Interviewer: Which surface of the target does the binder cover?

Designer: The target is a LigB-like protein from Leptospira interrogans, possibly a single domain of it. The binder, an antibody Fv, covers its N-terminal segment and neighboring loops and strands, where hydrophobic side chains lie among polar ones. There are no binding measurements here: every structure and outcome comes from a model that predicts structures.

Interviewer: The target sequence is: MPAALVSISVSPTNSTVAKGLQENFKATGIFTDNSNSDITDQVTWDSSNTDILSISNASDSHGLASTLNQGNVKVTASIGGIQGSTDFKVTQALEHHHHHH

The starting design, numbered sequentially along each chain, is: VH: EVKLVESGGGLVQPGGSLKLSCATSGFPVNLHSMYWVRQNSEKRLEWVAFIGAGDDKIFYADIVKGRFTISRDNAKNTLYLQMSRLKSEDTAMYYCTRALYFLNSRGRLSALTDDWGQGTLVTVSA VL: DIQMTQTTSSLSASLGDRVTISCRASQDIGGNLNWYQQKPDGTVKLLIFYTSDLHSGVPSRFSGSGSGTDYSLTISNLEQEDIATYFCQQDFNYPPTFGGGTKLEIL

Backbone model:
């Protein structure tokens, strides 16, 4: 029997990134024979709050996220109802933070 | 070990409603992607509706949108298709199927529908 | 939606023959083509996925080939149990779609 997809692992996990930056998320499929495969360009990416973090499903940029506003979100990769997710935190922009007088 | 049994078909007048059931065993229905597929008298197979694990994704064929609703009852391990405003072109044998995701020989995911029920016949006739 | 065409609706052959069933997609589907067998009692079974990968338990006399838009299923050394209708199905784009089927009869 061919190995079937069981779960999806999203990386990086539990990350924190400043506003105005980008993050590349990766989805790893885990199969019944315990093998792994990179399925980043085959899953659907979702952000629990697109005002805080956007994430791309466009050709050539699957899993590319942009940090837009400070806050917490959940990033989810899914295919056919099989999901993996991670929490993600966006902090204030570094330029504004570093302009203390 | 995997078993799917459709029921609830029958004769119904145009404009009527019918609810199909697919009793499943050998796997938890809420953890797998499920389709309803129909086959008309000319033997054409046509997907009708899809529900993903956890009910996160639901899709319908354009010709049934707004008239059909797919759902499941996880406690009863049963998939449903609620059909409303039925038309003569909805006459078909209705199958439920389970989709699995496998790596193909190129290392890419394929969705396979290798578990099918025996079907339940729906006839829409004046 | 991607349209799948099986131009031959019915095919007759003798035991021991080699038969080929054709399937054409309305666009390049990158080998994402599956074959199903429907027995006369209505039972449907997966035979081949991804053009040529044989599903578990399927006899080796079944084989698949093709690329792009044109695909075929070949049954060698035809047996009585092969009386069935054969459907191609693409899973390249959602929704998956099926060919019209080819009924195989044995003389």
């Amino acid at each position: 029997m061919p190995a079937a997809l069981v779960s999806i692992s999203v990386s990086p996990t539990n990350s924190t990134v400043a506003k105005g930056l980008q993050e590349n998320f990766k989805a790893t499929g885990i199969f019944t024979d315990n093998s792994n495969s990179d399925i980043t360009d085959q899953v659907t990416w979702d952000s629990s709050n697109t005002d805080i973090l956007s994430i791309s499903n466009a050709s050539d940029s699957h899993g590319l996220a942009s940090t837009l506003n400070q806050g917490n979100v959940k990033v989810t990769a899914s295919i056919g109802g099989i999901q993996g997710s991670t929490d993600f935190k966006v902090t204030q922009a570094l330029e504004h933070h570093h302009h203390h007088h | 070990e995997v078993k799917l049994v459709e029921s609830g078909g029958g004769l119904v007048q145009p404009g009527g409603s019918l609810k199909l059931s697919c009793a499943t065993s050998g796997f938890p229905v809420n953890l797998h992607s499920m389709y309803w597929v129909r086959q008309n008298s000319e033997k054409r197979l046509e997907w009708v509706a899809f529900i993903g694990a956890g009910d996160d994704k639901i899709f319908y064929a354009d010709i049934v949108k707004g008239r059909f609703t797919i759902s499941r009852d996880n406690a009863k391990n049963t998939l449903y298709l609620q059909m409303s405003r039925l038309k003569s072109e909805d006459t078909a044998m209705y199958y439920c199927t389970r989709a699995l995701y496998f790596l193909n020989s190129r290392g890419r995911l394929s969705a396979l529908t290798d578990d099918w029920g025996q079907g339940t016949l729906v006839t829409v006739s004046a | 939606d991607i349209q799948m065409t099986q131009t031959t609706s019915s095919l007759s052959a003798s035991l021991g023959d080699r038969v080929t069933i054709s399937c054409r997609a309305s666009q390049d589907i990158g080998g994402n083509l599956n074959w199903y067998q429907q027995k006369p009692d209505g039972t449907v079974k997966l035979l081949i996925f991804y053009t040529s990968d044989l599903h578990s338990g399927v006899p080796s006399r079944f084989s698949g080939s093709g690329s792009g838009t044109d695909y075929s299923l070949t049954i060698s050394n035809l047996e009585q149990e092969d009386i069935a209708t054969y459907f191609c199905q693409q899973d390249f784009n959602y929704p998956p779609t099926f060919g019209g089927g080819t009924k195989l009869e044995i003389l």

What does VH p.Phe102Tyr do?

Designer: VH Phe102, in CDR-H3, lies against the target's Pro2, Ala3 and Ala4. The calculation favors tyrosine, so this candidate becomes the reference. Tyr102 keeps Pro2 and Ala4, and VH Gly107 gains a backbone hydrogen bond to target Gln42. Retaining the ring probably preserves the packing while the loop settles differently.

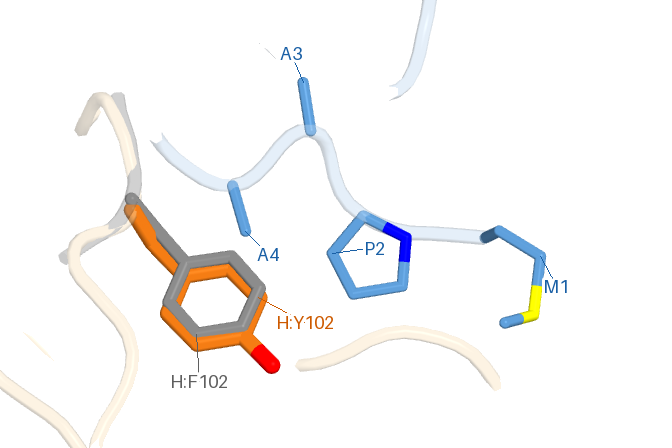
VH p.Phe102Tyr beside target Met1 to Ala4, with the old side chain gray, the new one orange and target residues blue. Dashes in these pictures mark polar contacts in a single prediction; the text counts only contacts that most of the models share.

Interviewer: What about VH p.Gly52Ile?

Designer: This CDR-H2 glycine only grazes target Gly80 and Gly81. In silico the candidate is about level with the reference, which stays. Isoleucine rests on Gly80, but VH Ser33 and Phe50 lose their contacts there, and VH Asp56 loses target Gln83. The gain and losses seem to cancel.

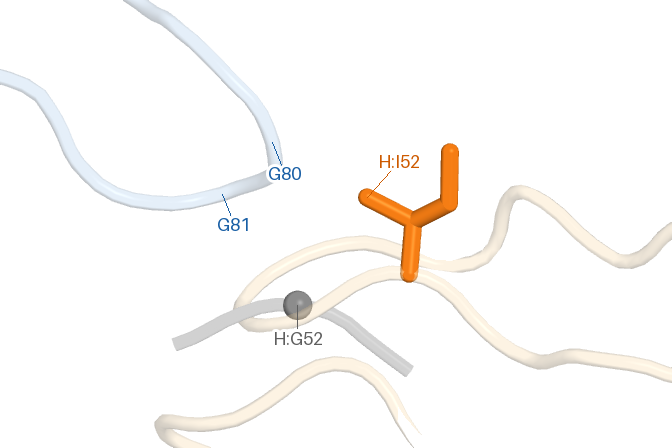
VH p.Gly52Ile with target Gly80 and Gly81.

Interviewer: And VH p.Arg108Ile?

Designer: VH Arg108, in CDR-H3, forms a salt bridge with target Asp41 and leans on Gln42. Isoleucine underperforms in silico. Short and uncharged, it cannot make the bridge and hardly reaches Gln42. VH Phe50, Asp56 and Leu100 also lose contacts, suggesting that arginine steadies the wider interface.

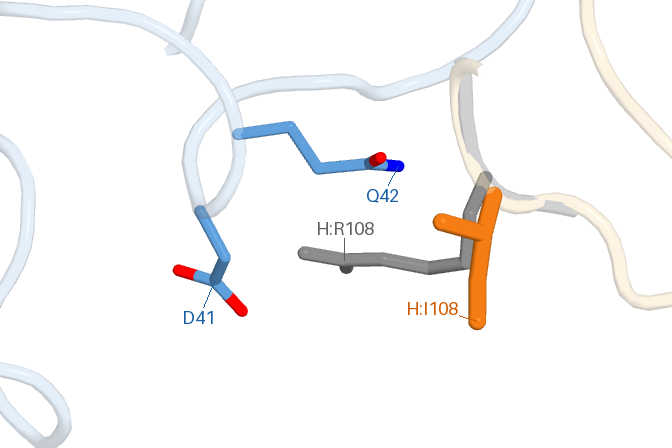
VH p.Arg108Ile with target Asp41 and Gln42.

Interviewer: How does VH p.Arg108Lys compare?

Designer: It replaces the same partner of Asp41 with another positive residue, and the calculation disfavors it. Lysine makes no bridge and just brushes Gln42. The binder shifts, with VH Leu31 gaining a backbone hydrogen bond to target Gly81 while VH Ser33, Phe50 and Asp56 lose contacts. Charge alone seems insufficient without arginine's reach and broad guanidinium group.

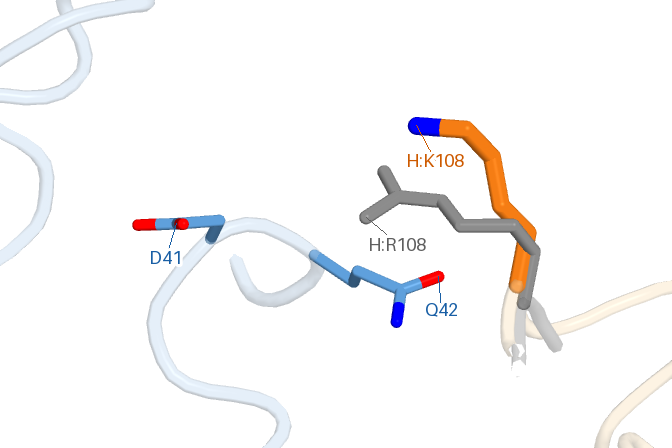
VH p.Arg108Lys with target Asp41 and Gln42.

Interviewer: What happens with VH p.Leu103Trp?

Designer: VH Leu103, in CDR-H3, sits against target Phe31. This candidate underperforms the reference in silico. Tryptophan touches Phe31, Ile39 and Gln42, and VH Tyr101 reaches target Ile82. However, the Arg108 salt bridge, the Gly107 hydrogen bond and Phe50's packing disappear. The large ring probably displaces its neighbors.

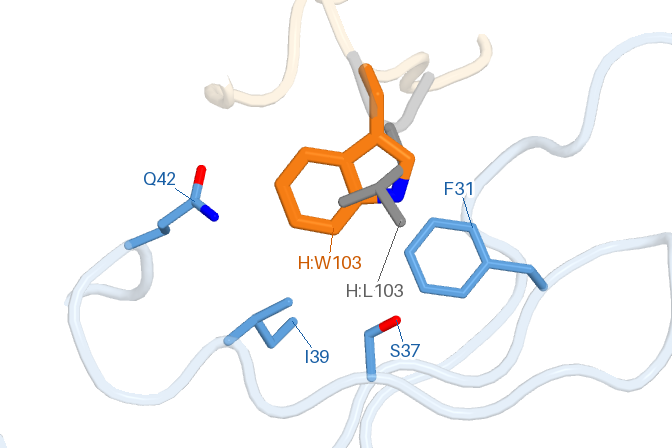
VH p.Leu103Trp with target Phe31, Ser37, Ile39 and Gln42.

Interviewer: And VH p.Leu103His?

Designer: Here a polar ring replaces the leucine against Phe31. It is disfavored by the calculation. Histidine keeps Phe31 and hydrogen-bonds to target Ser37, and VH Tyr101 reaches Ile82, but Gly107 again loses Gln42. A rigid ring may fit this spot less well than a branched aliphatic chain.

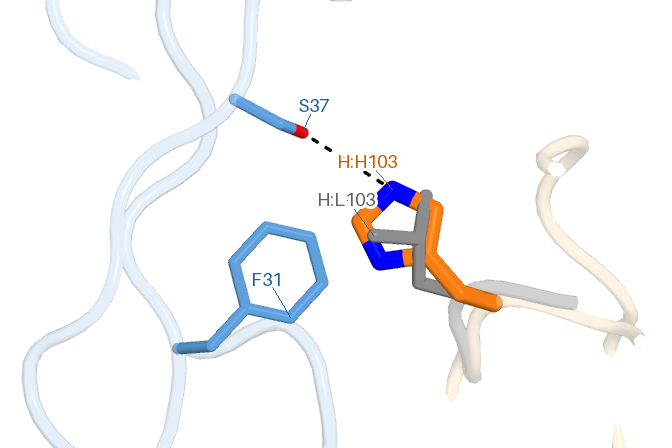
VH p.Leu103His with target Phe31 and Ser37.

Interviewer: What does VH p.Arg108His give?

Designer: It removes the arginine spanning target Asp41 and Gln42, and it underperforms in silico. Histidine, shorter and mostly neutral, merely skims Gln42. VH Phe50 gains target Gly81 and VH Tyr101 gains Ile82, but these apparently cannot make up for the salt bridge.

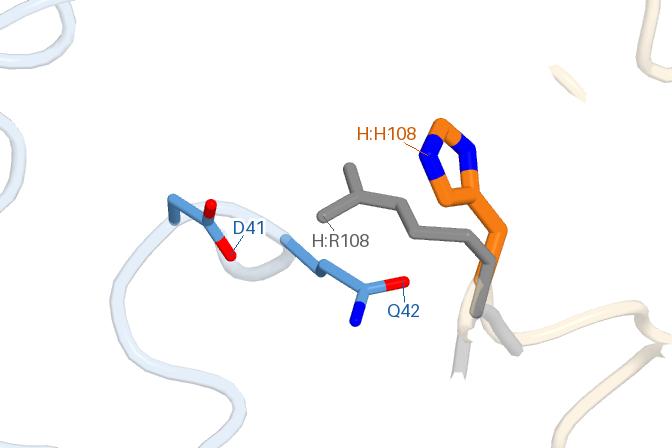
VH p.Arg108His with target Asp41 and Gln42.

Interviewer: How does VH p.Leu109Trp fare?

Designer: VH Leu109, in CDR-H3, nestles among target Phe31, Ile39 and Ile79, with a backbone hydrogen bond to Gln42. The calculation strongly disfavors tryptophan. The model finds no reliable placement for the binder, so there are no new contacts to read. Presumably the ring is too large for that hydrophobic hollow.

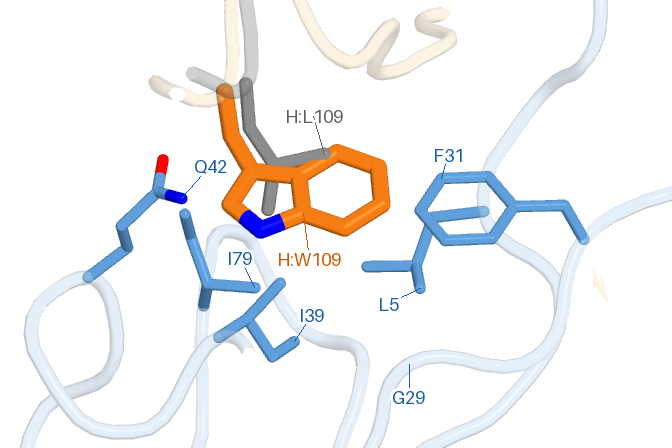
VH p.Leu109Trp, laid onto the reference's pose, with target Leu5, Gly29, Phe31, Ile39, Gln42 and Ile79.

Interviewer: What about VH p.Tyr102Pro?

Designer: VH Tyr102 covers target Pro2 and Ala4. Proline underperforms by a wide margin in silico, and the binder's position becomes uncertain. It removes the aromatic surface and constrains the backbone, which may disturb the backbone hydrogen bond between neighboring VH Tyr101 and target Leu5.

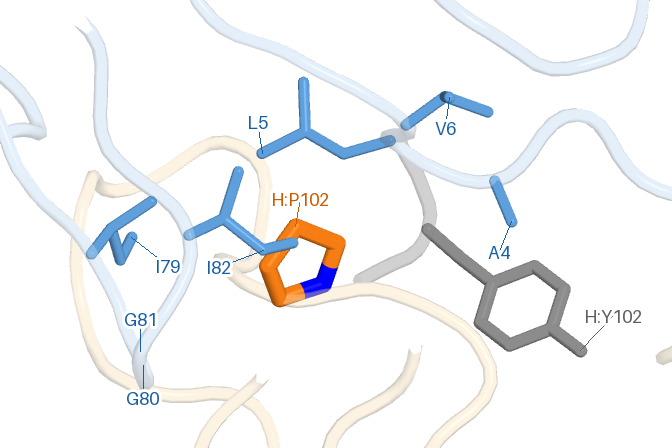
VH p.Tyr102Pro, laid onto the reference's pose, with target Ala4 to Val6 and Ile79 to Ile82.

Interviewer: And VH p.Asp56Asn?

Designer: This CDR-H2 aspartate hydrogen-bonds to target Gln83. The mutation is disfavored by the calculation. Asparagine makes no lasting contact with the target despite its similar shape, perhaps because a neutral amide accepts hydrogen bonds less strongly than a carboxylate.

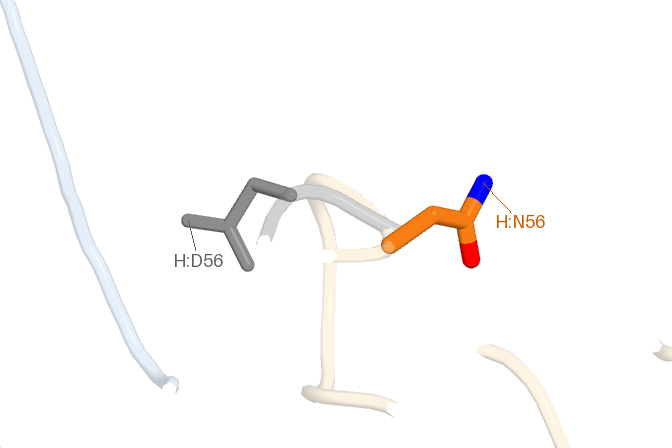
VH p.Asp56Asn, with the old binder laid onto the new pose and no target residue near enough to draw.

Interviewer: What comes of VH p.Leu103Tyr?

Designer: It exchanges the leucine on target Phe31 for a phenol ring. The calculation strongly disfavors this and yields no trustworthy arrangement of the complex. That fits a site unsuited to rings, though the contacts do not explain why tyrosine does worse than the larger tryptophan.

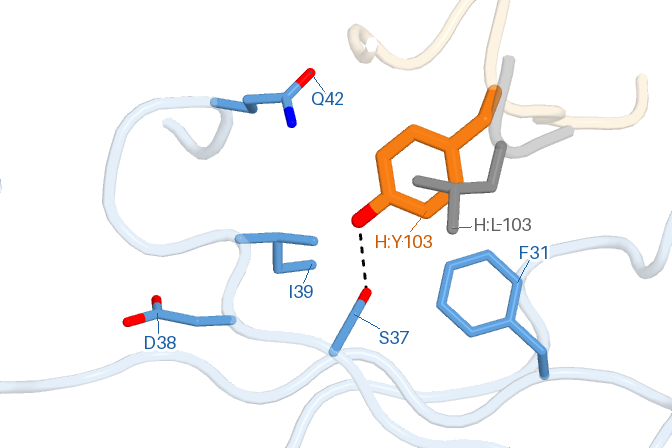
VH p.Leu103Tyr with target Phe31, Ser37, Asp38, Ile39 and Gln42.

Interviewer: And VH p.Leu109Glu?

Designer: The leucine being replaced sits among target Phe31, Ile39 and Ile79. In silico, glutamate underperforms severely, leaving no dependable model of the complex. Burying a charge among those nonpolar side chains is probably costly. Together with tryptophan, it suggests that both size and hydrophobicity matter here.

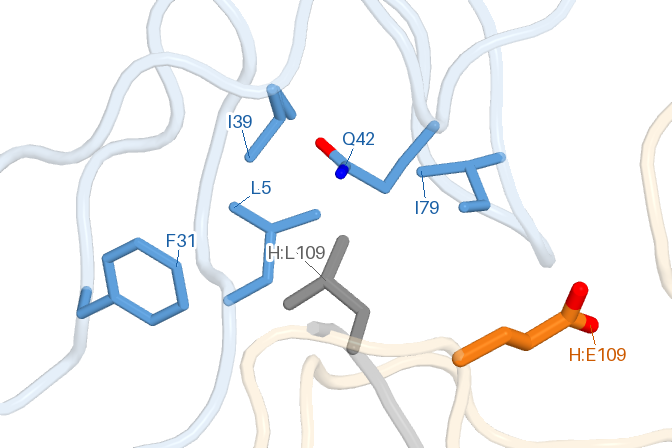
VH p.Leu109Glu with target Leu5, Phe31, Ile39, Gln42 and Ile79.

Interviewer: What does VH p.Ser33Asp do?

Designer: VH Ser33, in CDR-H1, hydrogen-bonds to the backbone of target Gly80. Aspartate outperforms it by a large margin in silico and joins Tyr102 in the new reference. It lies against Gly81 and bonds to that backbone instead. VH Lys57 gains hydrogen bonds to target Ser78 and the Gly80 backbone, while VH Tyr101 trades Gly80 for Ile82. Glycines leave their backbone accessible, so the carboxylate likely accepts a bond from an exposed amide and may help position Lys57.

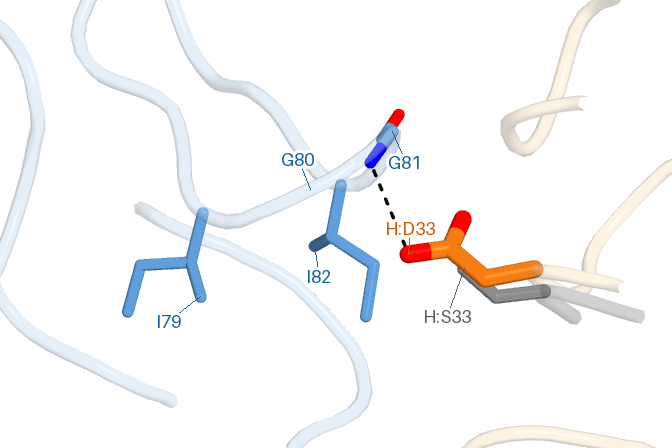
VH p.Ser33Asp with target Ile79, Gly80, Gly81 and Ile82.

Interviewer: How about VH p.Arg108Asn?

Designer: Arginine still bridges to target Asp41 and contacts Gln42. Against the updated reference, the calculation disfavors asparagine. It lies against Gln42 and hydrogen-bonds to it, but leaves Asp41 unpaired. Every substitution here loses that salt bridge, making it the likely common cause.

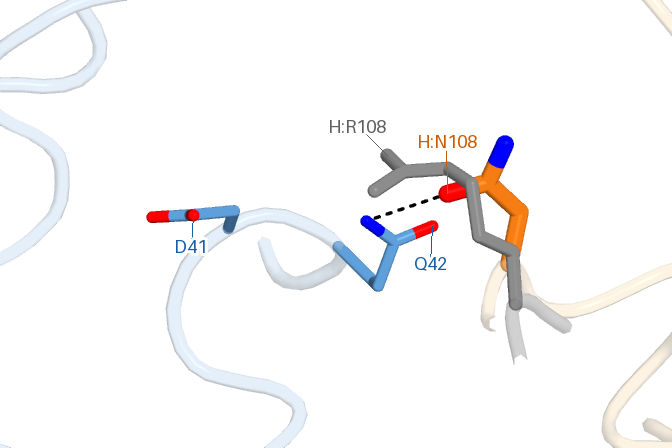
VH p.Arg108Asn with target Asp41 and Gln42.

Interviewer: And VL p.His55Asp?

Designer: This CDR-L2 histidine has no consistent contact with the target. The candidate is favored by the calculation and becomes the reference. Aspartate itself only grazes target Pro2, but VL Phe49 gains packing against Pro2, VL Ser56 meets Met1, and VH Leu103 forms a backbone-to-backbone hydrogen bond with Ala3. The benefit is probably indirect, through better seating of the target's N-terminal segment.

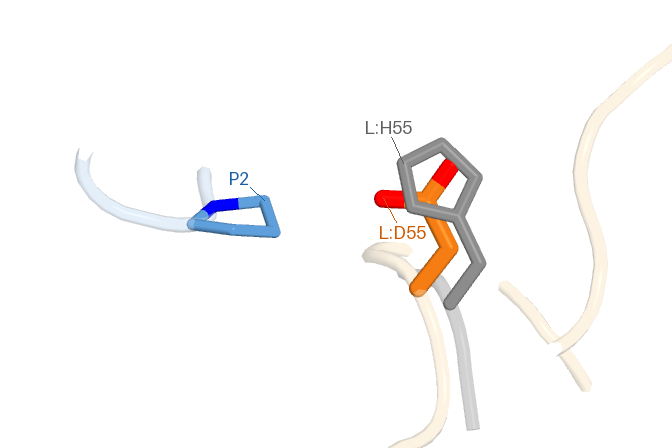
VL p.His55Asp with target Pro2.

Interviewer: Which design is best overall?

Designer: The one combining VH p.Ser33Asp + p.Phe102Tyr with VL p.His55Asp. It far outperforms the start in silico, with a confidently predicted interface. Its sequence is: VH: EVKLVESGGGLVQPGGSLKLSCATSGFPVNLHDMYWVRQNSEKRLEWVAFIGAGDDKIFYADIVKGRFTISRDNAKNTLYLQMSRLKSEDTAMYYCTRALYYLNSRGRLSALTDDWGQGTLVTVSA VL: DIQMTQTTSSLSASLGDRVTISCRASQDIGGNLNWYQQKPDGTVKLLIFYTSDLDSGVPSRFSGSGSGTDYSLTISNLEQEDIATYFCQQDFNYPPTFGGGTKLEIL

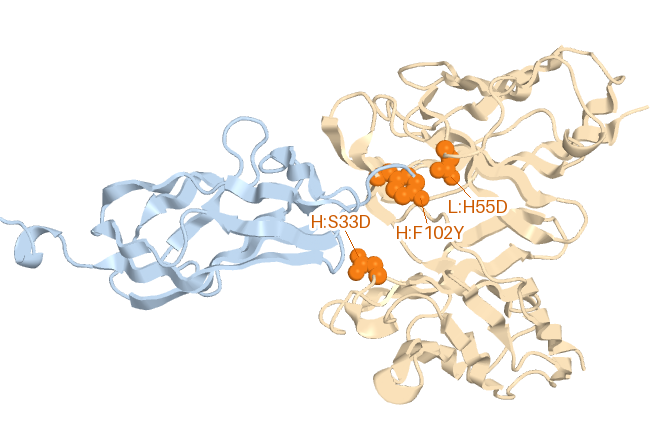
The whole final complex, with the target pale blue, the binder pale orange and side chains that differ from the start as orange spheres.

Interviewer: What does this target want from a binder?

Designer: The predictions favor a CDR-H3 with leucines at VH 103 and 109 against the hydrophobic patch around target Phe31, and arginine at VH 108 to reach Asp41. They favor tyrosines at VH 101 and 102 along the N-terminal segment, with backbone hydrogen bonds to target Ala3 and Leu5. At the target's Gly80–Gly81 loop, they favor aspartate at VH 33, supported by VH Phe50 and Lys57. Aspartate is also preferred at VL 55, where nearby VL Phe49 and Ser56 cover the target's N-terminus, and over asparagine at VH 56, although the Gln83 bond is absent from the final interface.

They argue against aromatic rings at VH 103, extra bulk or negative charge at VH 109, proline at VH 102 and giving up Arg108, even for lysine. An added contact is not enough if it costs the ones that appear to hold the binder in place.